Nanobody mutations against a Spirochaetaceae ribonuclease P protein

The surface this nanobody covers runs from a helix across the neighboring beta strands of the ribonuclease P protein component from Spirochaetaceae. It mixes hydrophobic side chains, exposed backbone and positively charged residues. Every structure and binding effect described here is computed rather than measured.

Target sequence: MKENLTKNERLGKKSDLNRIFANGNTSKCYGAKILFLKSSLTYSRFAITIVRKFGNAVERNYTKRIFREFFRKQKFSIKESYDIVFVVYPGDFSYQNRLEQFNLLIKRANLVKSH

Starting nanobody: QVQLVESGGGLVQAGGSLRLSCAASGNISGIYLVGWYRQTPGSQRELVATITFRNGRPAGNTNYVDSVKGRFTISGDNAKNTVYLQMSSLKPEDTAVYYCNLDRLSPGGDEVDQYWGQGTQVTVSS

Predicted starting complex, target first:
């Protein structure tokens, strides 16, 4: 059974992204960075930003899609009430490499639920 | 176009202090993160500290990797487009090339403009 990201779980508003960039906590691994900020919502929201000169449109759309998939599949293991932005850097990274980047950043940001 | 120039590196004994500077030039508006990274030969660049800016002024948010908390301080100069890394209680393990990075959020929020400096060497002798 697949779980979908609802419209409410996506960060799309410019003002929200600006706020998270201005005030958020930051962590990095090779190939990606996470920005995150505690929110007043009962659920977490998610967005992906990509370095502007990243590949072509197909590569950028694929990269956004797999990071959305990673979040969707793991959202019940991720702490609630956070606004989360991934900044994704170019590189010759496989699907598995990107999954490892996602998991490592969530762990470094202390966003894994503890029970 | 943004250009970043690091300075202030050098040789220092363990326990000593250094202050790195990152001067940014060009048209810098909007919201952006300035960070210090470091790299040893054969390794990937490691995040050290970040500070957020809005329209050339520090926004006050700072972040540090655990290994430098309490020893390093990142700050910005309101009058200059310059970010500092004050390094205290330096250890031989802090020896690296230190790079300044600037990630600027696009107006649409879906892309980042990324800039790097050329780096400055810090060497901490025992």
């Amino acid at each position: 059974m697949k779980e979908n990201l609802t419209k409410n779980e996506r960060l799309g508003k410019k003002s929200d992204l600006n706020r998270i960039f201005a005030n958020g906590n930051t962590s990095k691994c090779y190939g990606a960075k996470i920005l995150f900020l505690k929110s007043s919502l009962t659920y977490s929201r998610f967005a992906i930003t990509i370095v502007r000169k990243f590949g072509n449109a197909v590569e950028r759309n694929y990269t956004k899609r797999i990071f959305r998939e990673f979040f969707r599949k793991q959202k019940f293991s991720i702490k609630e009430s956070y606004d989360i932005v991934f900044v994704v850097y170019p590189g010759d990274f496989s699907y598995q490499n990107r999954l490892e980047q996602f998991n490592l950043l969530i762990k470094r940001a202390n966003l894994v639920k503890s029970h | 176009q943004v250009q970043l120039v690091e300075s202030g590196g050098g040789l220092v004994q363990a326990g000593g202090s250094l202050r790195l500077s990152c001067a940014a030039s060009g048209n810098i508006s909007g919201i952006y993160l300035v960070g210090w990274y470091r790299q040893t030969p054969g390794s990937q660049r490691e995040l050290v500290a970040t500070i957020t800016f809005r329209n050339g002024r520090p926004a006050g948010n700072t972040n540090y990797v655990d290994s430098v908390k309490g020893r390093f301080t990142i700050s910005g100069d309101n009058a200059k487009n310059t970010v500092y890394l004050q390094m205290s209680s330096l250890k031989p393990e802090d020896t690296a090339v230190y790079y300044c990075n600037l990630d600027r959020l696009s107006p649409g929020g879906d892309e980042v403009d990324q800039y790097w400096g050329q780096g400055t060497q810090v060497t901490v002798s025992s």

Residues are numbered sequentially along each chain, without an antibody numbering scheme. At the start, the binder's CDR1 and CDR2 lie near target Phe21 and Ala22, while its framework meets the stretch from target Asn23 to Tyr30. CDR3 pairs backbone to backbone with target Ile50 and Arg52 and forms salt bridges with target Lys33 and Arg52. All mutations are in the binder, and each variant is built on the running best and compared with it.

1. Do D103P and D113L together help or hurt predicted binding? They hurt. In CDR3, binder Asp103 forms a salt bridge with target Lys33 and a hydrogen bond to Tyr89, while binder Asp113 pairs with target Arg52. The variant cannot be placed reliably on the target. Removing two acids from a basic surface is a plausible cause, though proline may also distort the loop. The starting design remains the running best.

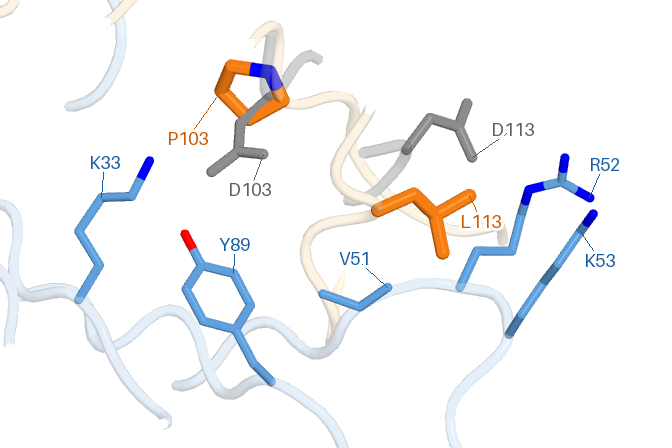
D103P and D113L, laid onto the earlier design's pose near target Lys33, Arg52 and Tyr89, with old side chains gray, new ones orange and target residues blue. Dashes in these pictures mark polar contacts in a single prediction; the description keeps to bonds found in a majority of the models.

2. Suppose someone swaps in L33F, R54S and V112I. Would that be an upgrade for predicted binding? No, more of a wash, and they are not kept. In CDR1, residue 33 moves from target Thr26 to Phe21 and Leu35. In CDR2, residue 54 loses a fleeting touch on target Ala22. Binder Ile112 keeps its backbone pairing but trades target Phe21 for Thr49 and Val51. The salt bridge from binder Asp103 disappears, so gains and losses may cancel.

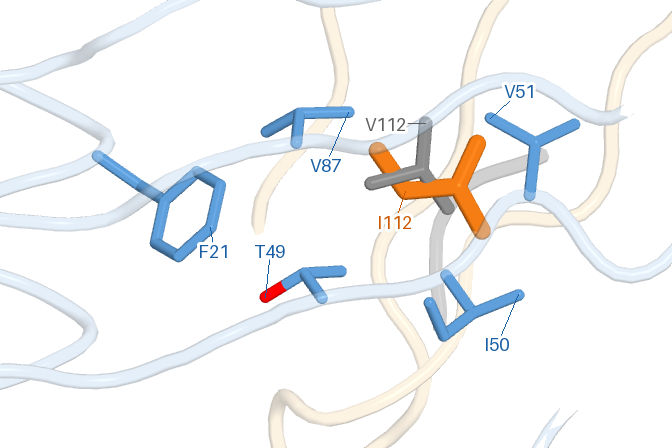
V112I among target Phe21, Thr49, Ile50, Val51 and Val87.

3. Is the predicted effect of I31L, T52A and Q114D on affinity positive, negative, or null? Positive, and this variant becomes the running best. Binder Leu31 covers target Asn18, Phe21 and Ala22, as isoleucine does. Binder Ala52 stays against target Ala22 but gives up threonine's hydrogen bond to the Phe21 backbone. In CDR3, Asp114 adds target Val51 to the existing Tyr89 contact. An extra acid may suit this basic surface, but no mutation can be credited alone.

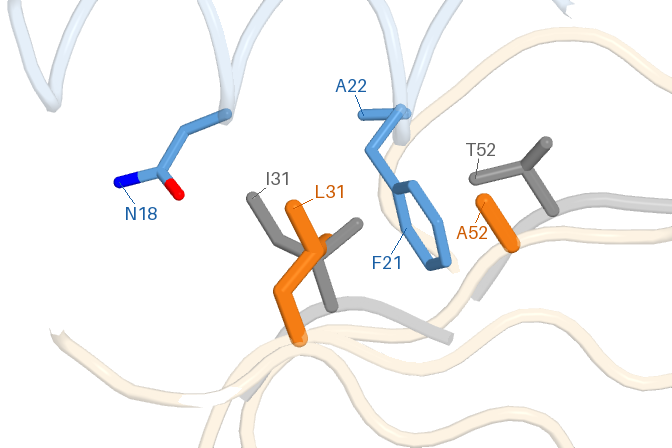
I31L and T52A beside target Asn18, Phe21 and Ala22.

4. Is predicted binding diminished in the Y32S, L105Y variant? Yes, diminished, so both are dropped. Binder Tyr32, in CDR1, only grazes target Phe21, and serine makes no lasting contact. In CDR3, Tyr105 keeps leucine's contact with target Phe21, adds Thr49 and hydrogen-bonds to Lys33. However, binder Val112 shifts from target Phe21 to Val51, suggesting that the larger ring disturbs the packing around it.

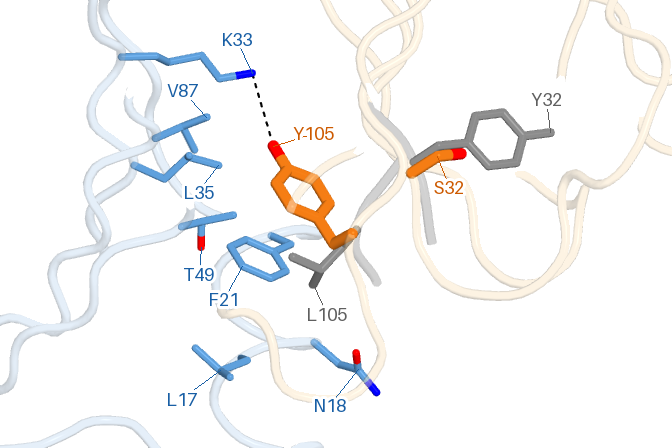
L105Y and Y32S near target Phe21, Lys33 and Thr49.

5. Is P107A predicted to be deleterious to binding? Yes, deleterious, and proline stays. This CDR3 proline brushes target Lys14. Alanine makes a backbone hydrogen bond to that lysine, and binder Asp110 gains a salt bridge with target Lys64. These gains do not explain the result; proline's rigidity may help hold the loop in shape.

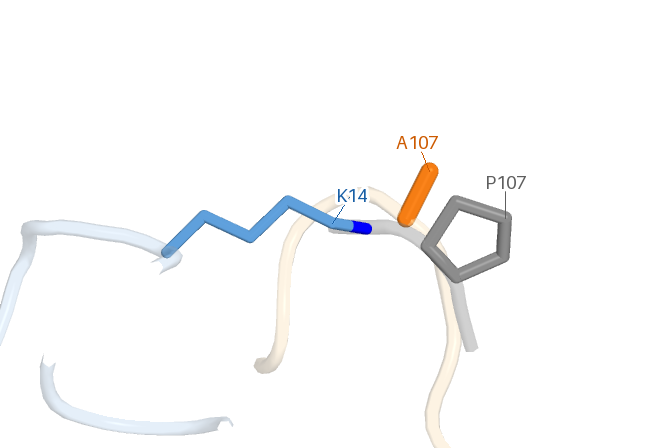
P107A beside target Lys14.

6. Do D103N, P107N and E111I help or hurt predicted binding? They hurt badly, and none is kept. Binder Asp103 and Glu111 form salt bridges with target Lys33 and Arg52, respectively, and neither replacement carries a charge. The proline near target Lys14 goes too. No dependable complex emerges, so the damage cannot be divided between lost charge and altered loop shape.

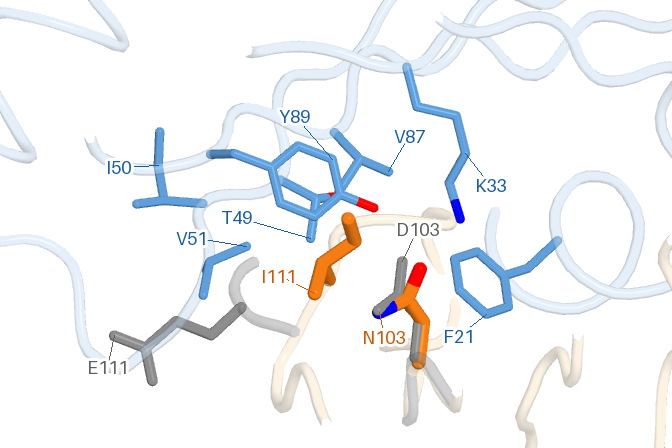
E111I and D103N, laid onto the earlier design's pose near target Lys33, Thr49, Val51 and Tyr89.

7. Suppose someone introduces A52G, A59S and G109F. Would predicted binding get an upgrade? No, a steep downgrade, and the running best stands. In CDR2, Ala52 rests on target Ala22, and Ala59 skims Ala22 and Asn23. In CDR3, the Gly109 backbone hydrogen-bonds to target Thr49. The variant's position on the target is uncertain. Glycine removes a small packing surface and phenylalanine adds considerable bulk, either of which could matter.

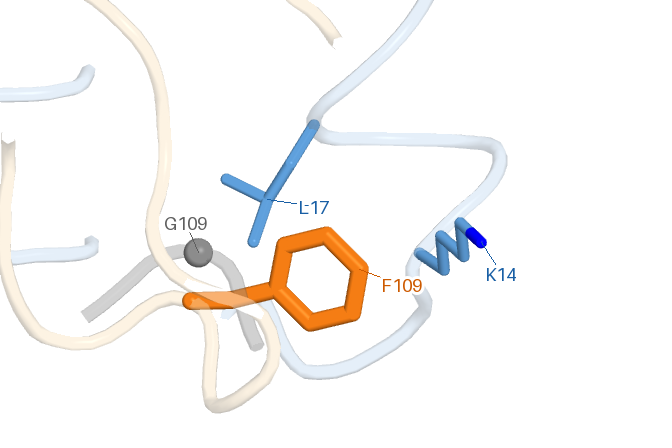
G109F beside target Lys14 and Leu17.

8. Is the predicted effect of D103F positive, negative, or null? Negative, so it is set aside. Binder Asp103 gives up its salt bridge with target Lys33 and its hydrogen bond to Tyr89. The new ring lies against target Phe21, Lys33, Leu35 and Val87. Broader packing apparently does not make up for leaving the lysine without a polar partner at this position.

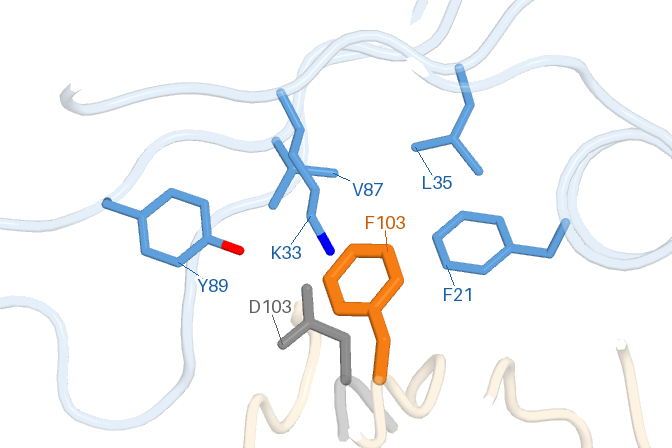
D103F among target Phe21, Lys33, Leu35, Val87 and Tyr89.

9. Is predicted binding diminished in the D103T variant? No; it is enhanced, and this is the new running best. Threonine replaces aspartate's links to target Lys33 and Tyr89 with a hydrogen bond to Lys33. Binder Asp114 now supplies the salt bridge to that lysine, and binder Asp110 gains one with target Lys64. A small neutral hydroxyl at 103 seems to satisfy the lysine while letting the nearby acid move in.

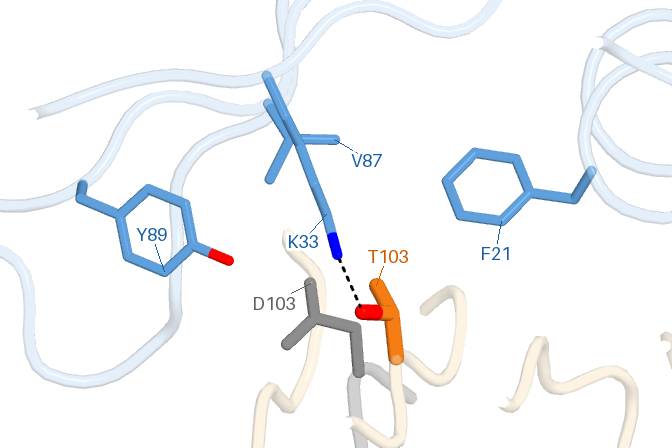
D103T near target Phe21, Lys33, Val87 and Tyr89.

10. Is G109L predicted to be deleterious to binding? No; it is advantageous, and it is carried forward. Binder Gly109 has only slight contact with target Leu17 and Thr49, whereas leucine settles against Lys14 and Leu17 on the helix. Covering this leucine and the lysine's hydrocarbon stem probably outweighs the loss of binder Pro107's backbone hydrogen bond to target Lys14.

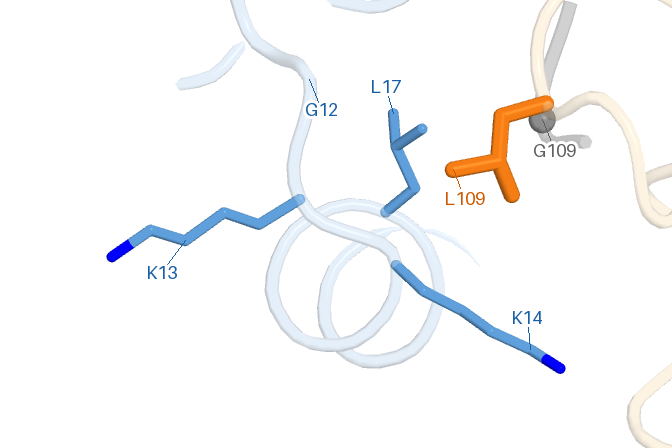
G109L beside target Gly12, Lys13, Lys14 and Leu17.

11. Do T50Q and G108S help or hurt predicted binding? They help, and both join the running best. Binder Thr50, in CDR2, hardly reaches target Thr26. The longer glutamine hydrogen-bonds to both Thr26 and the target's Gly24 backbone. Binder residue 108 has no persistent contact as glycine or serine. The new bonds offer the more visible explanation, but an effect of serine on CDR3 shape cannot be excluded.

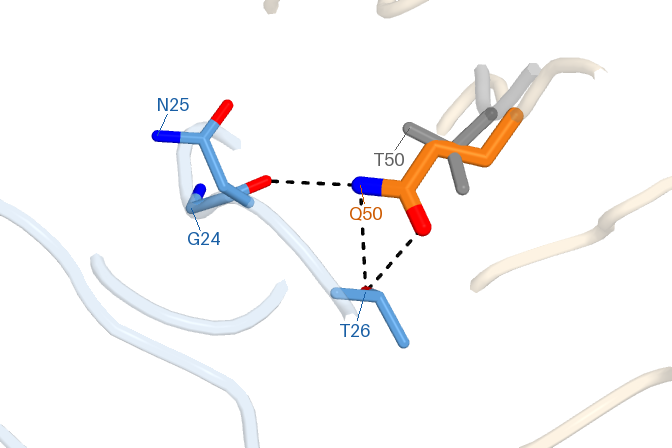
T50Q beside target Gly24, Asn25 and Thr26.

12. Suppose someone swaps in L109P, E111D and D114Q. Would that be a predicted upgrade? No, a large downgrade, and all are discarded. Binder Leu109 covers target Lys14 and Leu17, Glu111 pairs with target Arg52, and Asp114 engages target Lys33, Val51 and Tyr89. The variant finds no convincing binding position. Proline constrains the backbone, aspartate shortens an acid's reach and glutamine removes a charge, so several causes are possible.

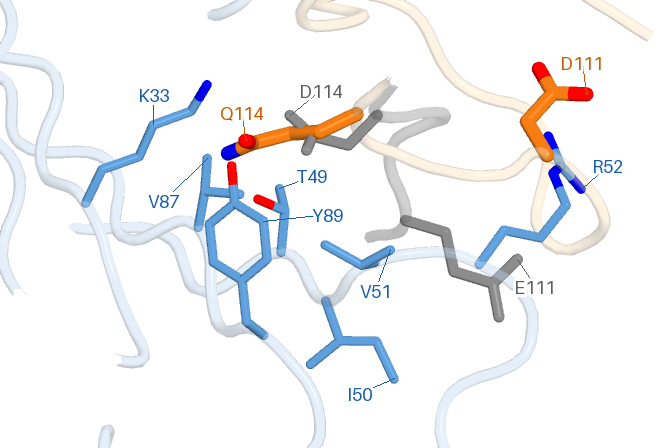
D114Q and E111D, laid onto the earlier design's pose near target Lys33, Val51, Arg52 and Tyr89.

13. Is the predicted effect of L109G positive, negative, or null? Strongly negative, so leucine stays. The mutation removes the side chain covering target Lys14 and Leu17, and the complex is no longer modelled with confidence. Earlier designs tolerate glycine here, so lost packing alone does not explain the size of the drop. The loop may depend more on leucine now that binder positions 50 and 108 have changed.

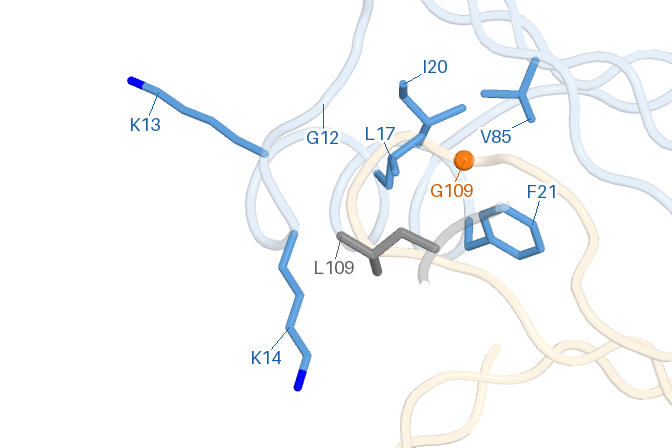
L109G, laid onto the earlier design's pose near target Lys14, Leu17 and Phe21.

14. Is predicted binding diminished in the D110W variant? Yes, diminished, and aspartate is retained. Both residues pair with the backbone of target Ile50, but tryptophan exchanges the salt bridge with Lys64 for contact with Gly12. Binder Arg104 also ends up near target Arg52, a like charge, and binder Gln50 and Asn61 lose hydrogen bonds. Lost charge pairing and a shifted fit may both contribute.

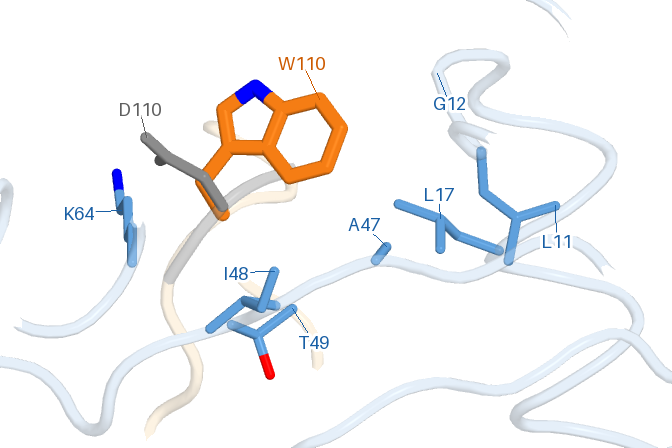
D110W near target Gly12, Ile48, Thr49 and Lys64.

15. Is A52K predicted to be deleterious to binding? Yes, severely, and it is not kept. Binder Lys52 preserves alanine's contact with target Ala22 and hydrogen-bonds to the Gly24 backbone, but binder Gln50 loses its own bond there. The framework's Tyr37 and Leu47 also lose contact with target Lys28 and Thr26, respectively. A long, positive side chain appears to crowd this spot, on a target already rich in positive charge.

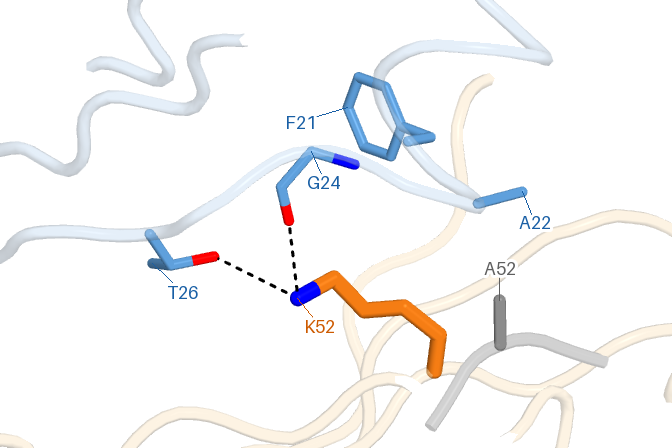
A52K near target Phe21, Ala22, Gly24 and Thr26.

16. Does L105F help or hurt predicted binding? It hurts, and leucine remains. Phenylalanine keeps the contacts with target Leu17 and Phe21 and adds Thr49. Meanwhile, binder Glu111 loses its salt bridge with target Arg52, and binder Asn61 loses its hydrogen bonds with target Asn23. As with tyrosine, the ring seems to gain local contact at the expense of the surrounding fit.

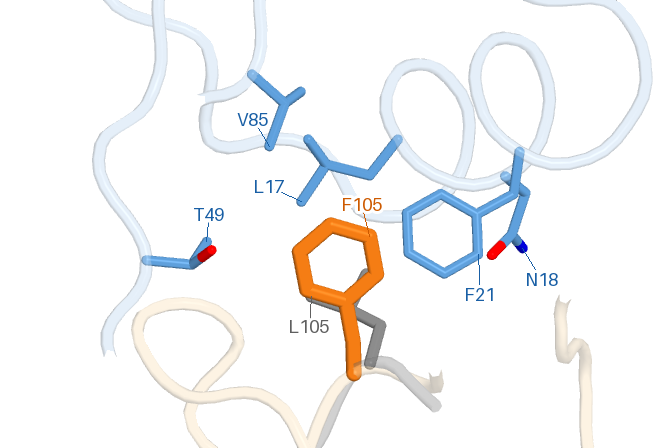
L105F among target Leu17, Asn18, Phe21 and Thr49.

17. Suppose someone makes T103D, V112I and D114Q. Would that be an upgrade for predicted binding? No, a large downgrade, leaving the running best unchanged. Binder Asp103 turns threonine's hydrogen bond with target Lys33 into a salt bridge, and Ile112 reproduces valine's contacts. Binder Gln114 keeps target Val51 but loses Lys33 and Tyr89, while framework Gln44 lets go of target Cys29 and Tyr30. Lys33 seems better served by an acid at 114 than at 103, although this combination cannot establish that.

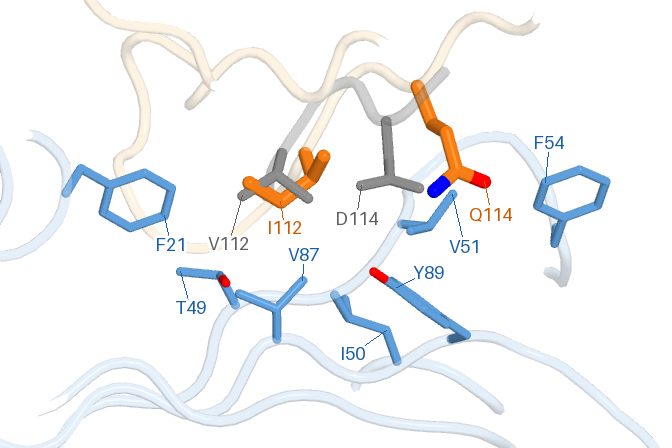
V112I and D114Q near target Phe21, Thr49, Val51 and Tyr89.

18. Is the predicted effect of S106W, P107E and V112M positive, negative, or null? Negative, and none is adopted. Binder Ser106 and Pro107 lightly touch target Arg52; tryptophan leans on it, while glutamate finds no stable partner. Binder Met112 keeps the backbone pairing but trades target Val51 for Val87. Binder Glu111 loses its salt bridge with target Arg52. That loss may contribute, as may removing proline, which is also unfavorable in P107A.

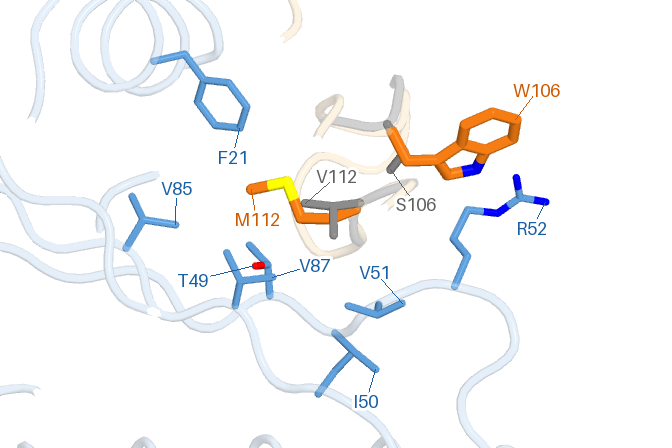
V112M and S106W near target Phe21, Val51, Arg52 and Val87.

The overall best is variant 11, carrying I31L, T50Q, T52A, D103T, G108S, G109L and Q114D. Its interface is modelled with confidence, and its predicted binding is far better than that of the start.

Final nanobody: QVQLVESGGGLVQAGGSLRLSCAASGNISGLYLVGWYRQTPGSQRELVAQIAFRNGRPAGNTNYVDSVKGRFTISGDNAKNTVYLQMSSLKPEDTAVYYCNLTRLSPSLDEVDDYWGQGTQVTVSS

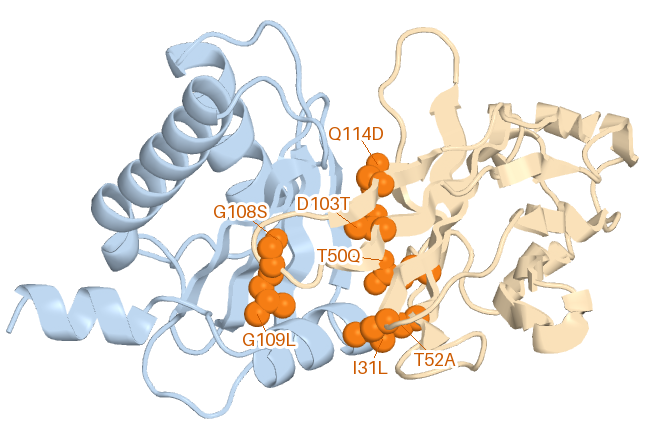
The final complex, with the target pale blue, the binder pale orange and side chains that differ from the start shown as orange spheres.

Against this target, the predictions favor a CDR3 that pairs with the backbone of target Ile50 and Arg52 through binder positions 110 and 112. They favor aliphatic side chains around it: Leu109 on target Lys14 and Leu17, Leu105 on Leu17 and Phe21, and Val112 on Phe21, Thr49 and Val51. Acids meet the basic residues, with binder Asp110 at target Lys64, Glu111 and Asp113 at Arg52, and Asp114 at Lys33. Beside that last pair, binder position 103 does best with a small, neutral threonine.

Outside CDR3, the favored design places Leu31 and a small Ala52 against target Ala22, and a long, polar Gln50 at target Gly24 and Thr26. Its framework covers the target from Asn23 to Tyr30. The predictions disfavor aromatic rings at binder positions 103, 105 and 110, lysine at 52, glycine at 109 and replacement of Pro107. Extra contacts are a poor guide when they displace the salt bridges and hydrogen bonds already in place.